Antibody substitutions at a helical surface of YscG

The antibody Fv in this series covered a mostly helical face of YscG, a type 3 secretion chaperone from Yersinia enterocolitica. Tyrosines and leucines lay there among charged side chains, and glycines left stretches of backbone accessible. All structures and binding outcomes here were computational predictions, and none was measured.

Target sequence: MKYKLNVLLAEIALIGTGNHCHEEANCIAEWLHLKGEEEAVQLIQLSSLMNRGDYASALQQGNKSTYPDLEPWLALCEYRLGLGNALESRLNRLATSQDPRIQTFVNGMKEQLKT

Starting Fv: VH: EVQLVESGGGLVQPGGSLRLSCAASGFTLSKFSMNWVRQAPGKGLEWVGEIFDLGFGTTTHYAESVKGRFTISRDDSKNSLYLQMNSLKTEDTAVYYCARLNFYGGKSYSDDYRMAPWGQGTTVTVSS VL: DIVMTQTPLSLSVTPGQPASISCKSSQSLLLNGVDLGLNWVLQKPGQSPQRLIYEVSNRDSGVPDRFSGSGSGTDFTLKISRVEAEDVGVYYCMQTLELPTFGQGTKLEIK

Antibody residues carry H: or L: for the heavy or light chain, each numbered sequentially, and target residues have no prefix. Initially, H:Phe52 lay against Tyr55, Tyr79 and Arg80, and H:Glu50 formed a salt bridge with Arg80. CDR-H3 reached across to Glu88 and Leu113, while the light chain covered Ala56 and Leu83. Each candidate was made from the best design so far, called the template, and compared with it.

1. Changing H:serine 108 to proline in CDR-H3 raised the predicted affinity. Serine had hydrogen bonded to Glu88 through both backbone and side chain. Proline, which can donate neither bond, instead rested against Gly84, Leu87, Glu88 and Leu113. Nonpolar contact and a stiffer loop may have outweighed the lost bonds. This candidate became the template.

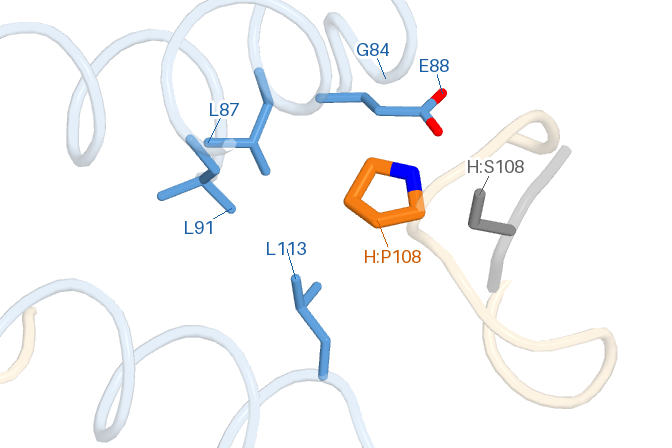
H:serine 108 to proline near Gly84, Leu87, Glu88 and Leu113, with the old side chain gray, the new one orange and target residues blue. Throughout, dashed lines are the polar contacts of just the one model drawn; the text follows the consensus of the predictions, so the two can differ.

2. With H:phenylalanine 103 to valine, H:tyrosine 109 to methionine and H:tyrosine 113 to methionine, predicted affinity was about the same, so the template stayed. The tyrosines' hydrogen bonds to Tyr79 and Gln112 disappeared, along with most of their packing, and H:Val103 only grazed Gly82. Neighbours may have compensated, since H:Tyr104 settled against Tyr79 and Gly84, and H:Gly105 bonded to the Gly82 backbone.

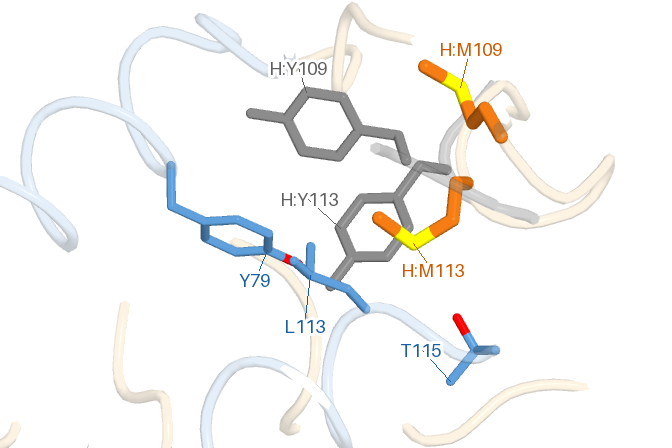
H:tyrosine 109 to methionine and H:tyrosine 113 to methionine near Tyr79, Leu113 and Thr115, with the template overlaid on the new pose.

3. Combining H:phenylalanine 52 to tryptophan, H:tyrosine 104 to phenylalanine and H:glycine 105 to serine left the modelled interaction essentially unchanged. The larger ring in CDR-H2 added Tyr55 and Leu76, H:Phe104 spread from Gly82 to Tyr79, Gly84 and Leu87, and H:Ser105 made backbone bonds with Gly82 and Gly84. Losses nearby, including the bond from H:Tyr109 to Tyr79, perhaps cancelled these gains. None of the substitutions was kept.

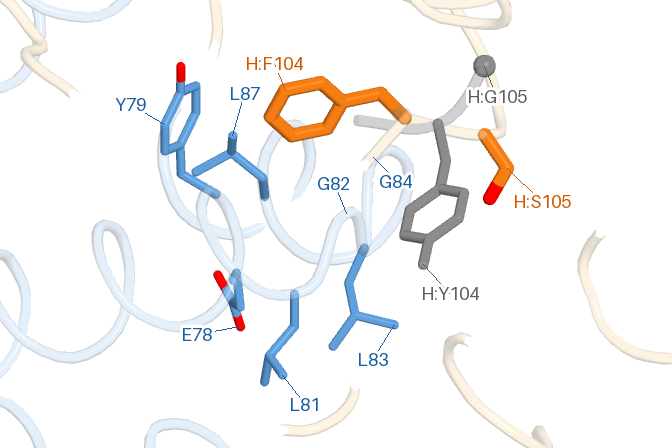
H:tyrosine 104 to phenylalanine and H:glycine 105 to serine beside Tyr79, Gly82, Gly84 and Leu87.

4. The candidate carrying H:phenylalanine 103 to isoleucine, H:tyrosine 104 to threonine and H:lysine 107 to arginine was predicted to bind more weakly and was dropped. Isoleucine gained contact with Tyr79, but threonine and arginine only brushed Gly82 and Glu88, where their predecessors had packed. H:Pro108 also left Gly84 and Leu113, suggesting a more loosely seated loop.

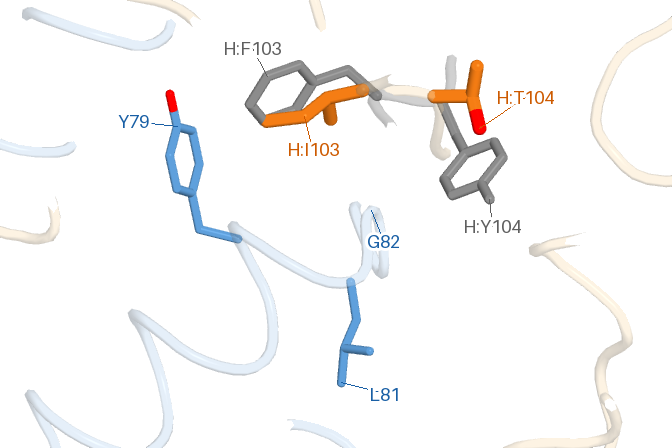
H:tyrosine 104 to threonine and H:phenylalanine 103 to isoleucine with Tyr79, Leu81 and Gly82.

5. In CDR-L2, L:glutamate 55 to leucine made little difference to predicted affinity and was not retained. Glutamate had scarcely reached Gly82, and leucine found no lasting partner, so the position appeared peripheral.

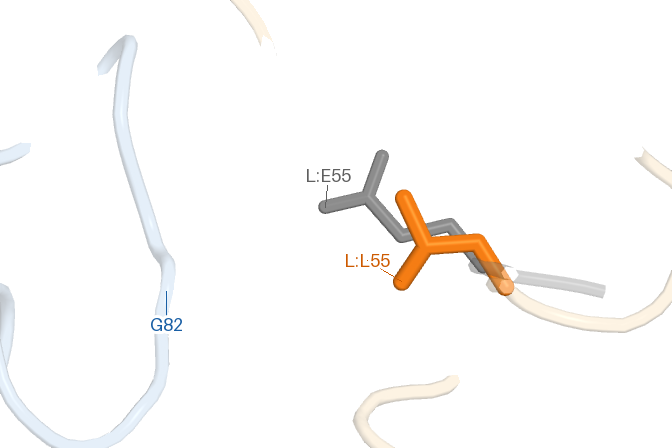
L:glutamate 55 to leucine near Gly82.

6. After H:lysine 31 to leucine and H:tyrosine 113 to tryptophan, the modelled interaction became far weaker, and the template stood. In CDR-H1, the H:Lys31 backbone had bonded to Tyr79 and Gln112, the same residues that H:Tyr113 engaged. The bulkier tryptophan may have disturbed this arrangement, but the new complex was too uncertain to tell.

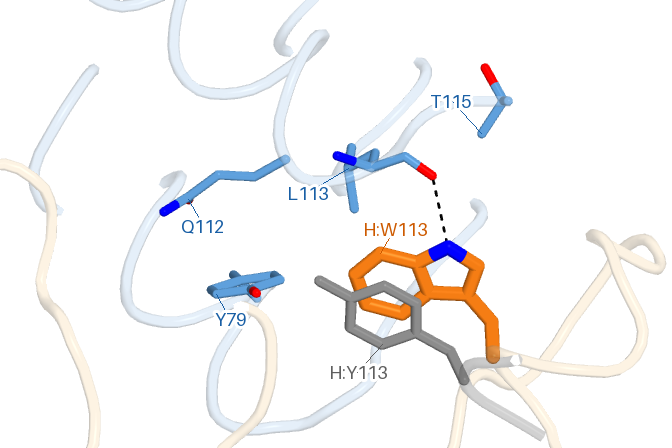
H:tyrosine 113 to tryptophan with Tyr79, Gln112, Leu113 and Thr115.

7. Pairing H:phenylalanine 52 to tryptophan with H:phenylalanine 103 to valine made binding much less likely, by the model. H:Phe52 had covered Tyr79 and Arg80, H:Phe103 had no regular partner, and the candidate could not be placed reliably. Each substitution had been tolerated in another combination, and the contacts did not explain the difference. The pair was discarded.

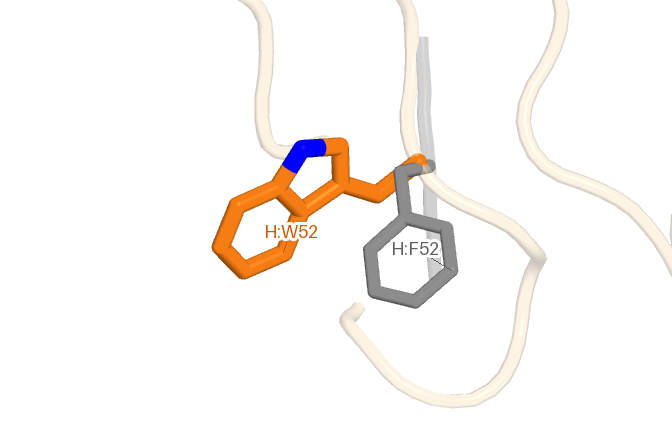
H:phenylalanine 52 to tryptophan, with the template overlaid on the new pose.

8. H:lysine 107 to tyrosine, together with L:leucine 97 to methionine, sharply lowered predicted affinity and was set aside. The lysine had lain against Glu88, and the CDR-L3 leucine against Ala56. With separate patches altered and no dependable structure, neither substitution could be singled out.

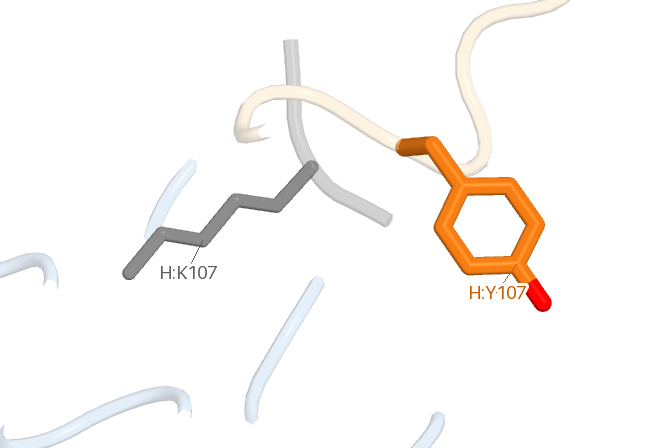
H:lysine 107 to tyrosine, with the template superimposed on the new pose.

9. With H:phenylalanine 52 to aspartate and L:threonine 96 to glutamine, the Fv was predicted to bind far more weakly, so the template remained. Its position on the target was unresolved. Aspartate might seem a natural partner for Arg80, but it probably could not replace a ring lying against both Arg80 and Tyr79. L:Thr96 had just reached Arg80, so glutamine could also have interfered.

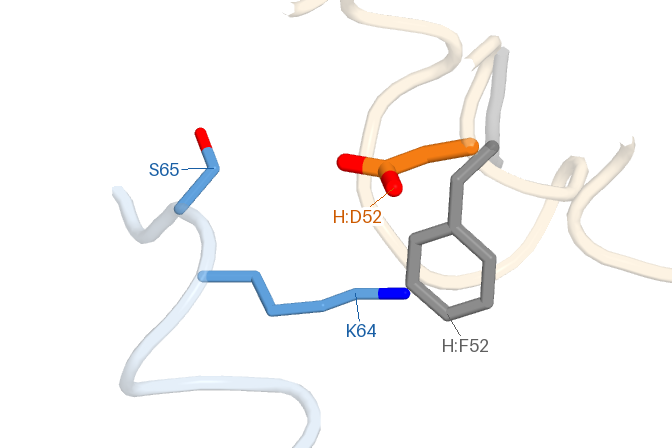
H:phenylalanine 52 to aspartate near Lys64 and Ser65, with the template overlaid on the new pose.

10. Combining H:phenylalanine 103 to valine, H:glycine 105 to serine and L:glycine 37 to phenylalanine strengthened the modelled interaction. None of the old residues had made consistent contact. H:Ser105 now paired its backbone with Gly82 and Gly84, and its hydroxyl also bonded to Gly82. In CDR-L1, L:Phe37 covered Leu81 and Leu83 as L:Leu36 withdrew from the latter, while H:Val103 made only glancing contact. Satisfying exposed backbone and burying leucines could both have helped. All three substitutions entered the template.

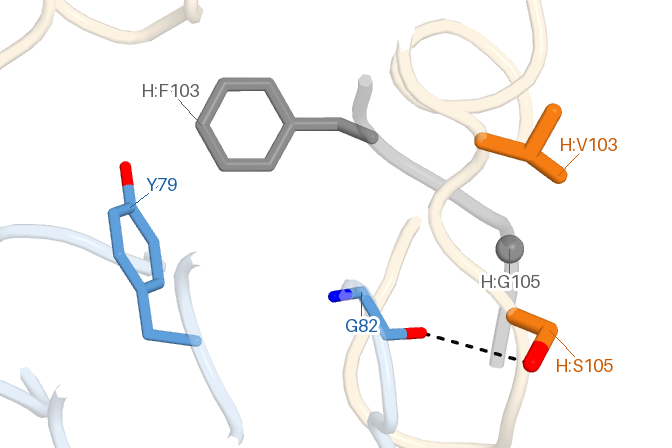
H:glycine 105 to serine and H:phenylalanine 103 to valine beside Tyr79 and Gly82.

11. The candidate with H:tyrosine 104 to phenylalanine and L:leucine 36 to histidine was predicted to bind more tightly and became the template. Tyrosine had packed only against Gly82, whereas phenylalanine, lacking the hydroxyl, also reached Tyr79, Gly84, Leu87 and Leu113. H:Tyr109 gained bonds to the backbone of Gly84 and Glu88, and H:Tyr113 bonded to Tyr79. L:His36 lost the leucine's faint contact with Leu83. The loop looked better seated, although this comparison did not separate the two substitutions.

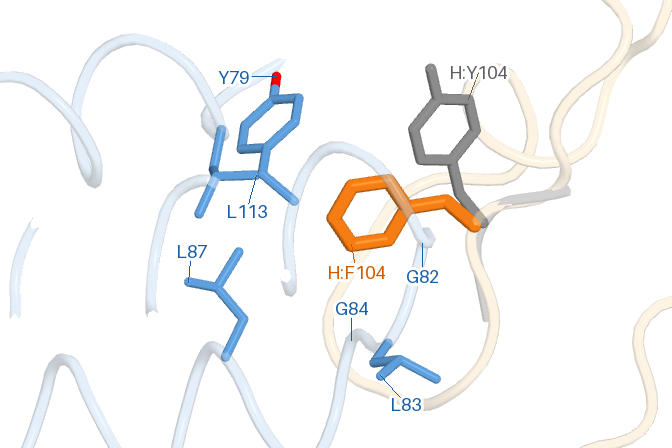
H:tyrosine 104 to phenylalanine among Tyr79, Gly82, Gly84, Leu87 and Leu113.

12. H:serine 105 to glycine, H:serine 110 to aspartate and L:glutamate 98 to serine gave a much lower predicted affinity and were not kept. Removing the like charge near Asp54 might have been expected to help. However, the candidate also lost the hydroxyl that bonded to Gly82 and put a charge where H:Ser110 had met Thr115. No trustworthy complex emerged to distinguish these effects.

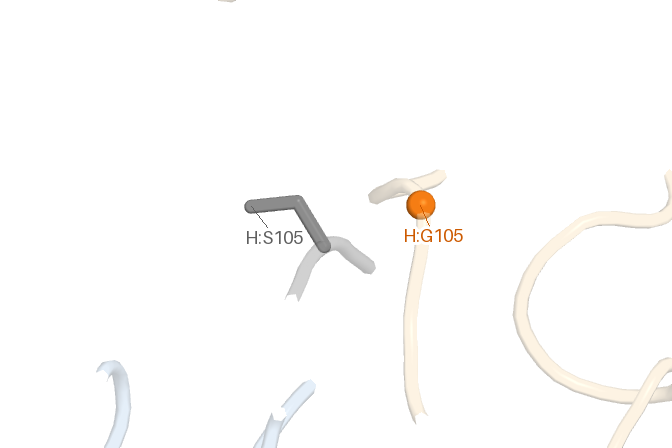
H:serine 105 to glycine, with the template overlaid on the new pose.

13. After H:serine 33 to alanine and H:phenylalanine 104 to methionine, binding was about as likely as before, by the model. Alanine sat more closely against Arg80, and methionine kept the ring's partners except Leu113, suggesting that a flexible nonpolar chain could serve there. The template was unchanged.

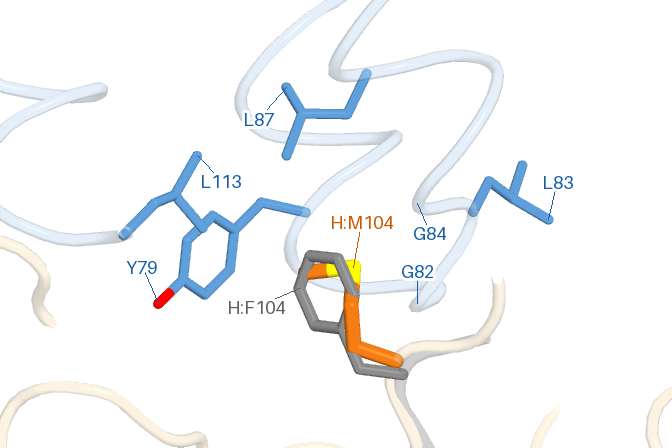
H:phenylalanine 104 to methionine with Tyr79, Gly82, Gly84, Leu87 and Leu113.

14. H:phenylalanine 52 to glutamine plus H:tyrosine 109 to isoleucine greatly weakened the modelled interaction, and both were dropped. One removed the ring over Tyr79 and Arg80, and the other removed the hydroxyl bonded to Gly84 and Glu88. The new geometry was uncertain, but the earlier tolerance of H:Met109 made position 52 the likelier cause.

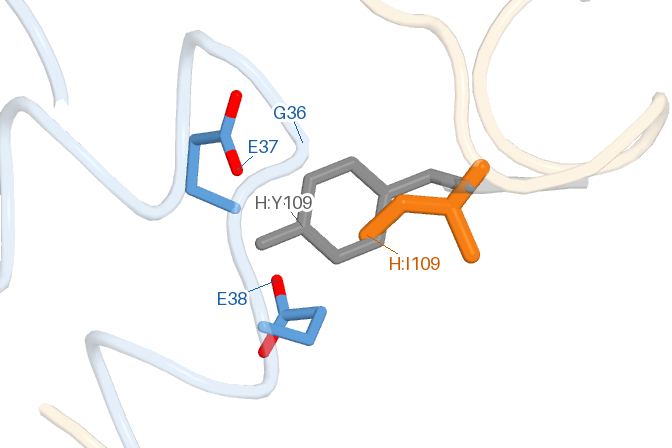
H:tyrosine 109 to isoleucine near Gly36, Glu37 and Glu38, with the template overlaid on the new pose.

15. With H:leucine 54 to serine, H:phenylalanine 56 to valine and H:tyrosine 113 to isoleucine, predicted affinity fell steeply, and the template stayed. The original side chains had together covered Leu76, Tyr79, Phe105, Met109 and Leu113. Shrinking all three probably sacrificed much of this hydrophobic contact, though no reliable structure showed it.

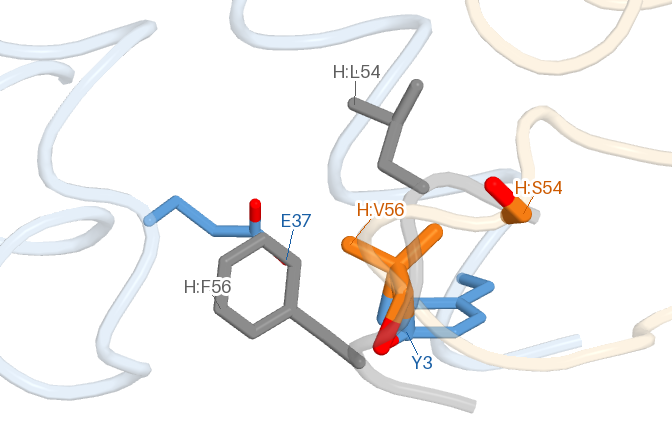
H:phenylalanine 56 to valine and H:leucine 54 to serine near Tyr3 and Glu37, with the template overlaid on the new pose.

16. Changing H:serine 105 to glycine and H:lysine 107 to glycine left the Fv far less likely to bind, by the model. These residues had bonded to Gly82, Gly84 and Asn85, largely through their backbones. Glycine can make such bonds too, so added loop flexibility was a plausible cause. The candidate had no well-defined placement and was discarded.

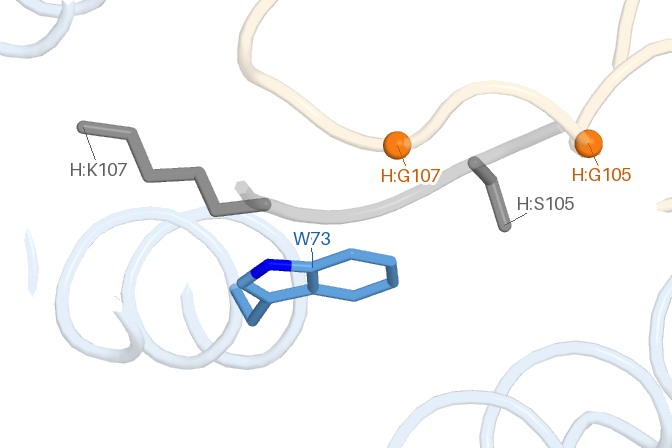
H:lysine 107 to glycine and H:serine 105 to glycine near Trp73, with the template overlaid on the new pose.

17. H:serine 33 to tryptophan with L:leucine 99 to glutamate lowered predicted affinity, and neither was retained. Tryptophan packed against Tyr55 and Arg80, but H:Phe52 lost Arg80, H:Leu54 lost Met109 and H:Phe56 lost Leu76, as though CDR-H2 had been crowded. Glutamate also gave up most of the leucine's contact with Gly53.

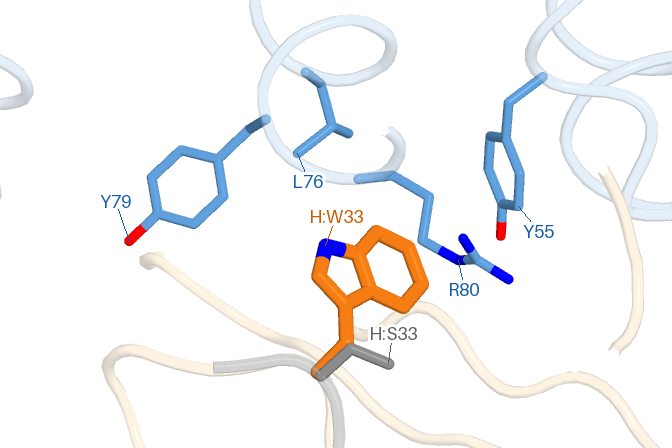
H:serine 33 to tryptophan beside Tyr55, Leu76, Tyr79 and Arg80.

18. On its own, H:phenylalanine 104 to tyrosine left predicted affinity about level, so the template kept phenylalanine. The ring again packed only against Gly82, while H:Leu54 shifted to Met50, Tyr55 and Leu76. Phenylalanine's broader contacts therefore did not by themselves explain the gain in candidate 11.

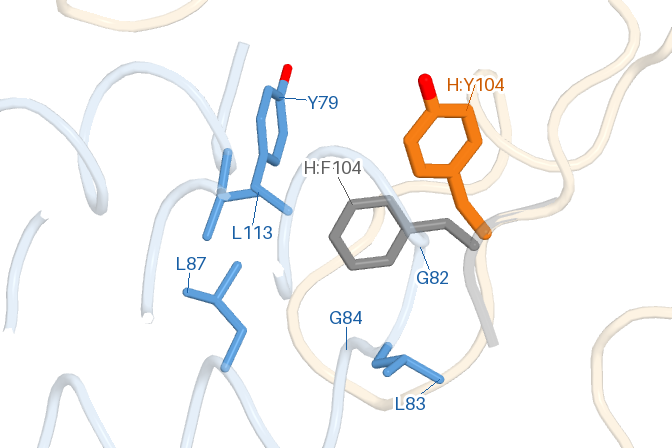
H:phenylalanine 104 to tyrosine with Tyr79, Gly82, Gly84, Leu87 and Leu113.

19. A candidate bearing H:tyrosine 113 to methionine, L:asparagine 32 to histidine and L:leucine 99 to asparagine was predicted to bind much more weakly and was not adopted. The tyrosine had bonded to Tyr79 and Gln112, the asparagine had skimmed Gln60, and the leucine had covered Gly53. H:Met113 had been tolerated earlier, hinting at the light-chain substitutions or the combination, but the new contacts were too uncertain to interpret.

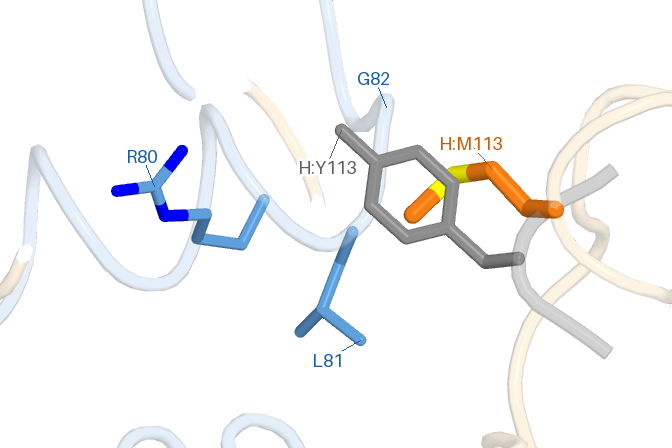
H:tyrosine 113 to methionine near Arg80, Leu81 and Gly82, with the template overlaid on the new pose.

The best design overall was candidate 11, which carried H:Val103, H:Phe104, H:Ser105, H:Pro108, L:His36 and L:Phe37. Its predicted affinity was far higher than that of the starting Fv, and its interface was modelled with moderate confidence.

Final Fv: VH: EVQLVESGGGLVQPGGSLRLSCAASGFTLSKFSMNWVRQAPGKGLEWVGEIFDLGFGTTTHYAESVKGRFTISRDDSKNSLYLQMNSLKTEDTAVYYCARLNVFSGKPYSDDYRMAPWGQGTTVTVSS VL: DIVMTQTPLSLSVTPGQPASISCKSSQSLLLNGVDHFLNWVLQKPGQSPQRLIYEVSNRDSGVPDRFSGSGSGTDFTLKISRVEAEDVGVYYCMQTLELPTFGQGTKLEIK

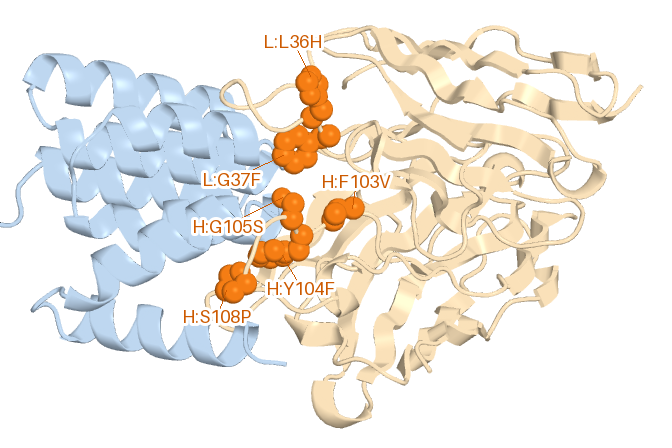
The whole final complex, with the target pale blue, the Fv pale orange and side chains that differ from the start as orange spheres.

The predictions favored an aromatic residue at H:52 over Tyr79 and Arg80, alongside the salt bridge from H:Glu50, which was never varied. They also favored designs with large nonpolar side chains at H:54 and H:56 for Leu76, Phe105 and Met109, a ring at L:37 for Leu81 and Leu83, and leucines at L:97 and L:99 for Ala56 and Gly53. In CDR-H3, the preferred arrangement had proline at H:108, serine at H:105 against the backbone of Gly82 and Gly84, and a sizeable residue at H:104, whether phenylalanine, methionine or tyrosine. Tyrosines at H:109 and H:113 supplied further hydrogen bonds, though they were replaceable in one setting.

Only the proline's benefit was isolated, so the other preferences rested mainly on combined substitutions. With that caution, the predictions argued against polar replacements at H:52 or L:99, smaller side chains in CDR-H2, a bulky residue at H:33 and additional glycines in CDR-H3.